The target is a DUF2158 domain-containing protein from Bradyrhizobium, used here with the sequence: MELKAGDIVMLKSGGQPLTVADVKGDDVTCLWMGAEGDLFRETLPLAVLERLEEVDEDEDEDDDDEE

The starting binder is an antibody Fv with the sequence: VH: EVQLVESGGGLVQPGGSLRLSCAASGFTFSDFSMNWVRQAPGKGLEWVGEIIVFRKYRTTHYAESVKGRFTISRDDSKNSLYLQMNSLKTEDTAVYYCARDLRLFGLVWNEPDLMDPWGQGTTVTVSS VL: DIVMTQTPLSLSVTPGQPASISCKSSQSVVDLAGTTYLNWVLQKPGQSPQRLIYEVSNRLSGVPDRFSGSGSGTDFTLKISRVEAEDVGVYYCMQDLKGFTFGQGTKLEIK

Co-folded model of the target and the binder:
């Protein structure tokens, strides 16, 4: 699994999605919002992360997943 | 009003396949993670799997008992969630519910009333 | 895998009296953000399940205030301050940190 800044990941143990800020080897710096709105940053091992997949645009209908 | 309606249940032989559908209405379906939960006759609730939604990103997770046999998918243009069930076993006999996920993932929910919609269920019977 | 263990598995309660159900998780259900992913679900006879409580203690819309949730770490409790006839059914604790995992259920009956 290759990660880059801006990718969305989750811990394999669950919980809220995290944003990748930086990748140095197997050290992945992740950002998330705490329950009270604080911004947190932590470096996590690549092995405990799962990357979420971007949804492709569908040509058949106006089903647009843009955010 | 928020509503979920399951369909596609029926009688199937072991080793067979079946596809369940869940039609959603009354909310922006594409914004929500969704779950399948089943209940064998006379038994408790058992999670089958989920499709997680976070912005334009998706991932799926499955209970070990169904991994490799069941596939969850969604079609946001049709407000529909699906469960493709392959290599069915008698222990898959259950009522199958779809349910909207309530996890806010650190975000504040702006709906006036936080709802926990579950469908009425669709029955799958796997027997010879 | 996270295992949820409920006690008792059955309760028989006189109307107007309190009820209490305990739930223990085999591991923490708290994520990095500090959110505790512990829920209580009721299934009334012949009906679909309905969530009563999310994030330990928050009631969903329409849930009476006689229902309260509490706990931390791996130990959680659902209390009904005054049981009413419409409260009969099976109560499940459920974690949703990683997938859903339900407890065995607690059947509440009126005696």
């Amino acid at each position: 699994m290759e990660l880059k800044a801006g990718d969305i990941v989750m811990l394999k143990s669950g919980g809220q999605p995290l944003t990748v800020a930086d990748v140095k080897g197997d050290d992945v710096t992740c950002l998330w919002m705490g329950a009270e709105g604080d911004l947190f940053r932590e470096t996590l091992p690549l092995a405990v992360l799962e990357r979420l997949e971007e949804v492709d645009e569908d040509e058949d209908e106006d089903d647009d997943d843009e955010e | 009003e928020v509503q979920l309606v399951e369909s596609g249940g029926g009688l199937v032989q072991p080793g067979g396949s079946l596809r369940l559908s869940c039609a959603a209405s009354g909310f922006t379906f594409s914004d929500f993670s969704m779950n399948w939960v089943r209940q064998a006759p006379g038994k408790g609730l058992e999670w089958v799997g989920e499709i997680i939604v976070f912005r334009k990103y998706r991932t799926t997770h499955y209970a070990e008992s169904v991994k490799g046999r069941f596939t969850i998918s969604r079609d946001d243009s049709k407000n529909s969630l699906y469960l493709q069930m392959n290599s069915l076993k008698t222990e898959d006999t259950a009522v199958y519910y779809c349910a909207r996920d309530l996890r806010l993932f650190g975000l504040v929910w702006n709906e006036p009333d936080l709802m926990d919609p579950w469908g009425q269920g669709t029955t799958v019977t796997v027997s010879s | 895998d996270i295992v949820m263990t409920q006690t008792p598995l059955s309760l028989s309660v006189t109307p107007g009296q309190p009820a209490s159900i305990s739930c223990k998780s085999s591991q923490s259900v708290v994520d990095l953000a500090g959110t505790t992913y512990l829920n209580w679900v009721l299934q009334k006879p012949g009906q679909s399940p309905q969530r009563l409580i999310y994030e330990v203690s928050n009631r969903l819309s329409g849930v009476p205030d006689r229902f309260s949730g509490s706990g931390s770490g791996t130990d959680f409790t659902l209390k009904i301050s005054r049981v009413e006839a419409e409260d009969v059914g099976v109560y499940y604790c459920m974690q949703d940190l990683k997938g859903f995992t339900f407890g065995q259920g607690t059947k509440l009956e009126i005696k």

The site consists of target strands and adjoining loops. In the starting complex, CDR-H2 of VH lies against target I8, P17, E50 and the segment from L52 to V55. CDR-H3 and the VL loops CDR-L1 and CDR-L3 gather around the target loop from S13 to P17, and CDR-L1 also reaches target L11, W32 and A35. Residues are numbered sequentially along each chain, not by an antibody convention. All structures and binding outcomes described here are predicted, and none is measured. Each trial is compared with the baseline, the best design up to that point.

The first trial changes T to V at position 35 of VL, in CDR-L1. As long as this mutation is included, the binder is predicted to track the baseline closely. Neither residue makes a lasting contact with the target, so exchanging a hydroxyl for a methyl group appears to matter little. Threonine is retained.

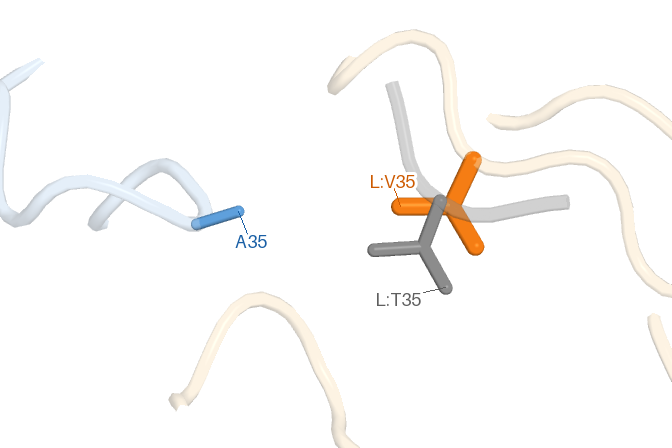
T to V at VL position 35 near target A35, with the old side chain in gray, the new one in orange and the target in blue. Throughout, dashed lines are the polar contacts of just the one model drawn; the description keeps to bonds found in a majority of the models.

With L to P at position 32 of VL, also in CDR-L1, the predicted affinity falls. Leucine rests against target L11 and W32, and its backbone forms a hydrogen bond to that tryptophan. Proline keeps both packing contacts but loses the bond, perhaps because its ring restricts the shape of the loop. The baseline is unchanged.

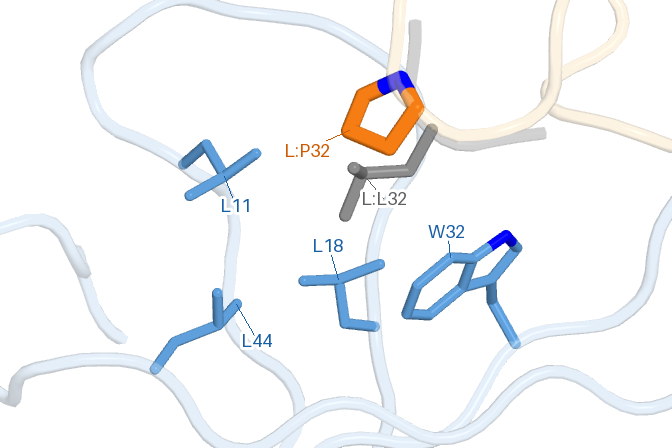
L to P at VL position 32, with target L11, L18, W32 and L44.

If L to Y is made at the same position, the binder is expected to bind less well. Tyrosine still meets target L11 and W32, adds contacts with target Q16 and L18, and hydrogen-bonds to the Q16 backbone. However, the backbone bond to target W32 is again absent. The bulky ring may shift the loop at a cost that the new contacts do not repay, and the mutation is dropped.

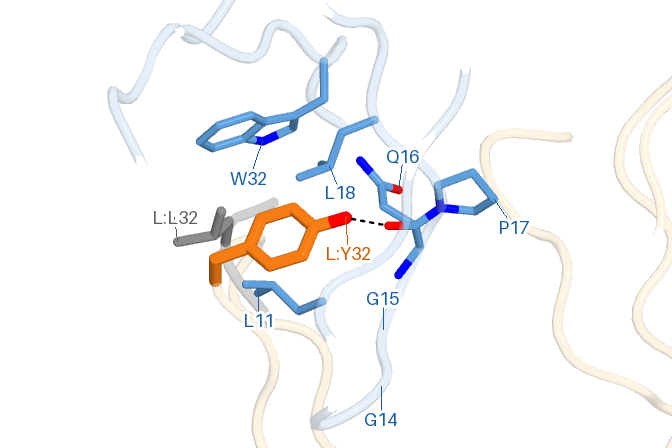
L to Y at VL position 32, with target residues including L11, Q16, L18 and W32.

The next trial changes R to I at position 58 of VH, in CDR-H2, and the binder is predicted to stay level with the baseline. Both residues lie against target V55 and form a main-chain hydrogen bond with target E53, which needs no particular side chain. Elsewhere, VL K98 gains packing against target K12 and a bond to its backbone, without evident net benefit. Arginine stays.

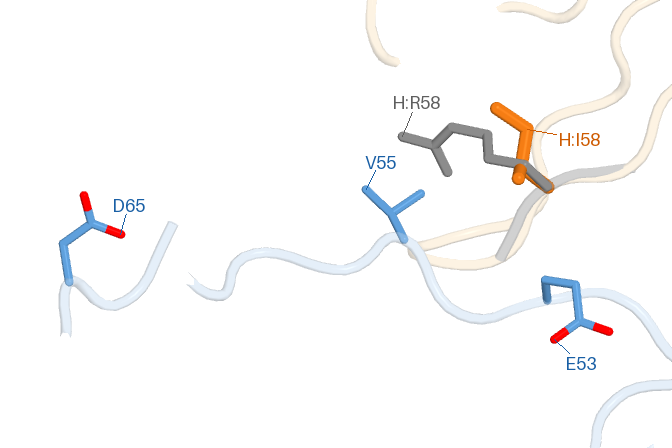
R to I at VH position 58, with target E53, V55 and D65.

With L to V at position 32 of VL, the computed affinity rises. Valine preserves the packing against target L11 and W32 and, unlike proline and tyrosine, the backbone hydrogen bond. Since leucine makes the same contacts, they do not explain the gain, although a compact, branched side chain may fit this hydrophobic patch with less strain. The mutation enters the baseline.

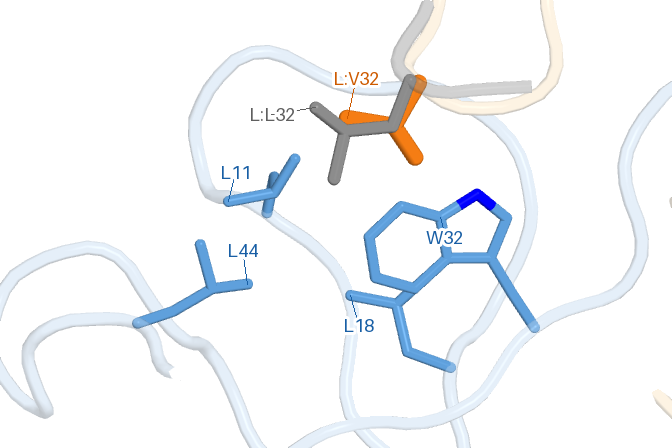
L to V at VL position 32, with target L11, L18, W32 and L44.

If R to W is made at position 58 of VH, the binder is expected to bind about as well as this new baseline. Tryptophan keeps the main-chain bond with target E53 and the contact with target V55, and also packs against E53. The added surface brings no clear advantage, and the mutation is not kept.

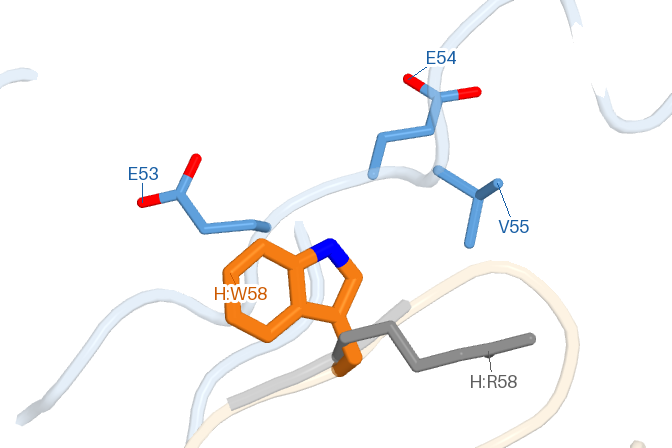
R to W at VH position 58, with target E53, E54 and V55.

When it carries R to F at position 58 of VH, the binder is predicted to follow the baseline closely. Phenylalanine makes the same contacts as tryptophan. Charged, aliphatic and aromatic residues thus fare alike, which suggests that this position contributes mainly through its backbone. Arginine again remains.

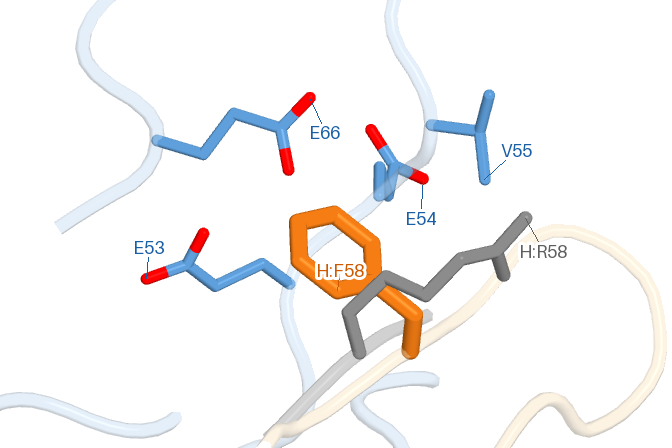
R to F at VH position 58, with target E53, E54, V55 and E66.

With F to R at position 54 of VH, in CDR-H2, the predicted affinity falls sharply. Phenylalanine covers target I8 and P17, a nonpolar surface well suited to an aromatic ring. The arginine variant cannot be placed reliably on the target, so its contacts are unknown. A plausible cause is that this surface offers no compensation for burying a charge. The mutation is rejected.

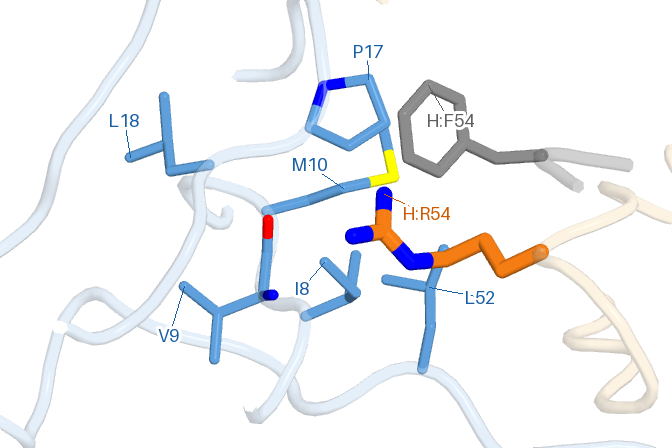
F to R at VH position 54, with the variant laid onto the baseline pose near target I8, M10, P17 and L52.

If Y to W is made at position 57 of VH, in the same loop, the binder is expected to bind better. Both rings pack against target I8, L52, E53 and E54. The partners are unchanged, so the reason is uncertain, but the larger indole may cover the hydrophobic I8 and L52 more fully. VH W57 joins VL V32 in the baseline.

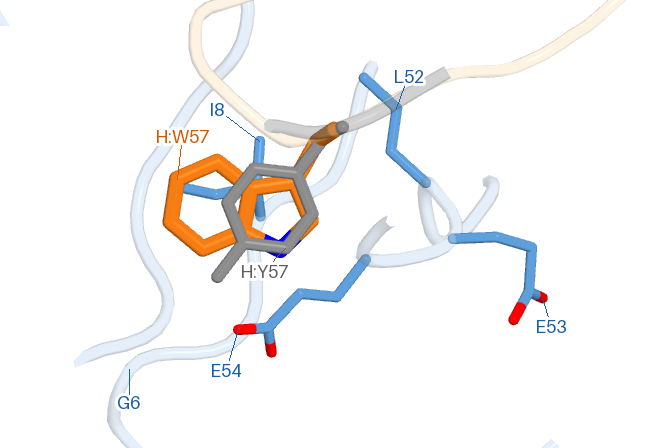
Y to W at VH position 57, with target G6, I8, L52, E53 and E54.

As long as D to N at position 31 of VL is included, the binder is predicted to fall far short of the baseline. This CDR-L1 aspartate sits against target G15 and hydrogen-bonds to the backbone of target Q16, whereas asparagine only grazes them. VL V32 also loses its bond to target W32, and VL A33 trades its baseline packing against target Q16 and G34 for contact with W32. Because the two side chains are similar in size, the carboxylate, a strong hydrogen-bond acceptor, probably anchors the loop. Aspartate is retained.

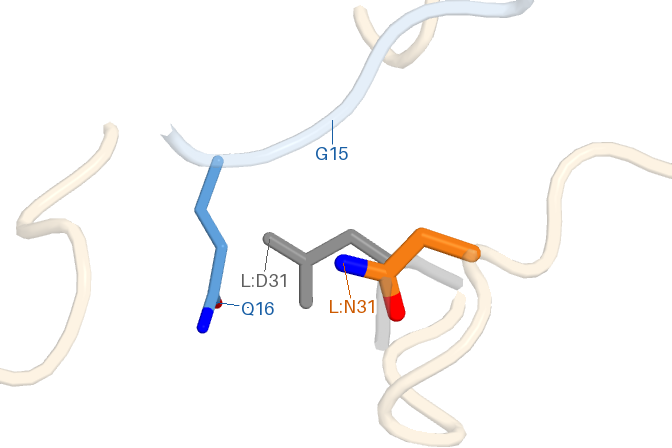
D to N at VL position 31, with target G15 and Q16.

With A to L at position 33 of VL, the modelled affinity drops steeply. Alanine fits against target Q16 and G34 and forms a main-chain hydrogen bond with target A35. Leucine contacts target Q16 and W32 and lacks that bond. In addition, VL D31 loses its bond to target Q16, and VL V32 loses both its bond and its packing with target W32. The larger side chain seems to wedge CDR-L1 out of position, and it is not kept.

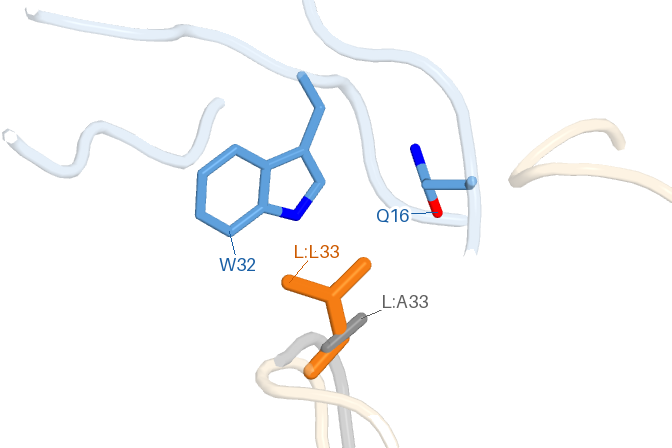
A to L at VL position 33, with the old binder laid onto the new pose beside target Q16 and W32.

If T to L is made at position 35 of VL, the binder is expected to bind worse. Threonine only brushes target A35 in the current baseline, while leucine packs against it, so an added contact accompanies a poorer result. Valine was tolerated earlier, which suggests that the difficulty lies in the size or shape of leucine more than in the loss of the hydroxyl. Threonine stays.

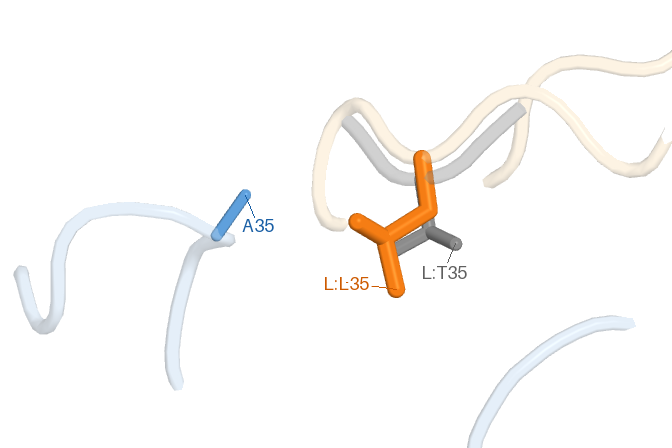
T to L at VL position 35, with target A35.

When it includes F to Q at position 100 of VL, in CDR-L3, the binder is predicted to outbind the baseline. Neither residue touches the target consistently, so direct contacts do not account for the result. An indirect effect on the loop, whose L97 and K98 meet target S13 to G15, is possible but unproven. The mutation is carried forward.

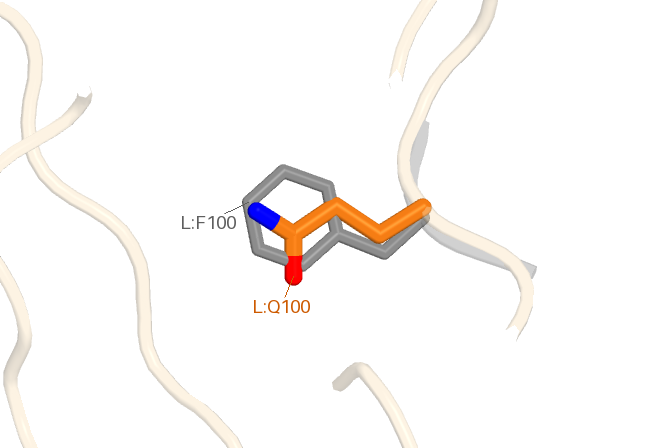
F to Q at VL position 100, with no target residue close enough to be drawn.

With K to N at position 56 of VH, in CDR-H2, the predicted affinity stays about where it was. Lysine packs against target E54 and forms a salt bridge with it. Asparagine loses both interactions but keeps the main-chain bond with target V55. The salt bridge therefore appears to add little, as is common where water competes for charged groups. Lysine remains in the baseline.

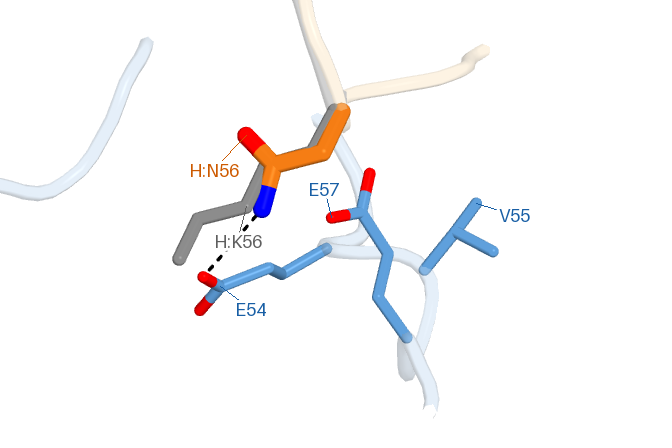
K to N at VH position 56, with target E54, V55 and E57.

If D to K is made at position 31 of VL, the binder is expected to bind far worse. The contact with target G15 and the bond to target Q16 give way to a glancing touch on target S13. VL V32 loses its packing with target L11 and its bond to target W32, and VL A33 no longer rests on target Q16. Lysine is long and positive, and its side chain cannot accept a hydrogen bond. As with asparagine, removing the carboxylate seems to unseat the loop, and the mutation is rejected.

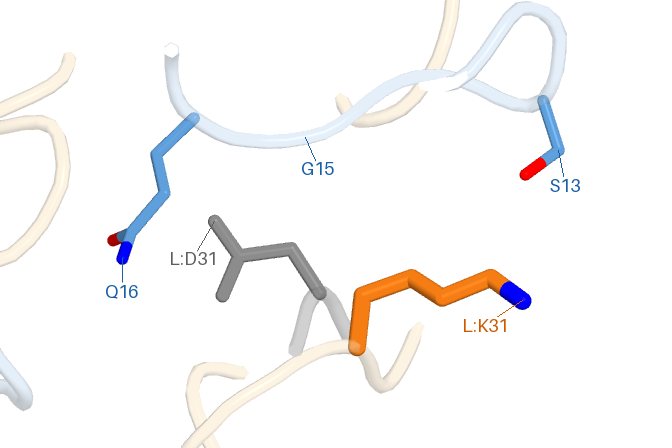
D to K at VL position 31, with target S13, G15 and Q16.

The best design overall combines L to V at position 32 of VL, Y to W at position 57 of VH and F to Q at position 100 of VL. It is predicted to bind far better than the starting design, and its interface is modelled with confidence. Its sequence is: VH: EVQLVESGGGLVQPGGSLRLSCAASGFTFSDFSMNWVRQAPGKGLEWVGEIIVFRKWRTTHYAESVKGRFTISRDDSKNSLYLQMNSLKTEDTAVYYCARDLRLFGLVWNEPDLMDPWGQGTTVTVSS VL: DIVMTQTPLSLSVTPGQPASISCKSSQSVVDVAGTTYLNWVLQKPGQSPQRLIYEVSNRLSGVPDRFSGSGSGTDFTLKISRVEAEDVGVYYCMQDLKGQTFGQGTKLEIK

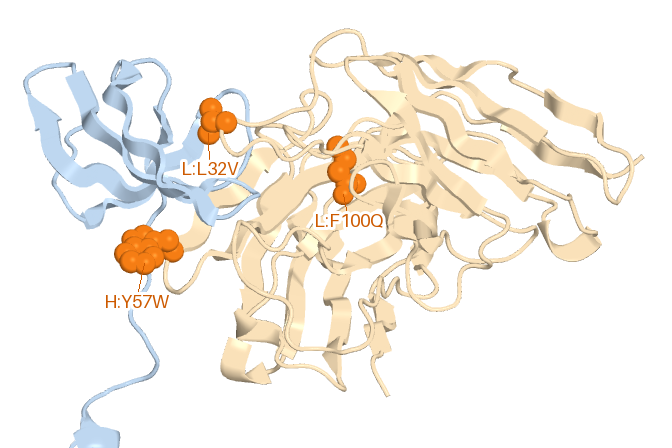
The final complex, with the target in pale blue, the binder in pale orange and the side chains that differ from the start as orange spheres.

Taken together, the predictions favor a binder that covers the nonpolar patches of this target while hydrogen-bonding to its exposed backbone. In VH, they favor aromatic residues over target I8, P17 and L52, with phenylalanine at position 54 and tryptophan at 57. VH positions 56 and 58 pair with the target main chain and tolerate the substitutions tried. VH T59 and H61 bond to target E50, and VH F105, VL Y37 and VL L97 surround target G15, although no trial tests these residues.

In VL, the predictions favor aspartate at position 31, a compact valine at 32, a small alanine at 33 and a residue of about threonine's size at 35, with glutamine preferred to phenylalanine at 100. They argue against arginine at VH 54, loss of the carboxylate at VL 31, proline at VL 32 and added bulk in CDR-L1. In that loop, preserving the hydrogen bonds to target Q16, W32 and A35 appears to matter more than making new contacts.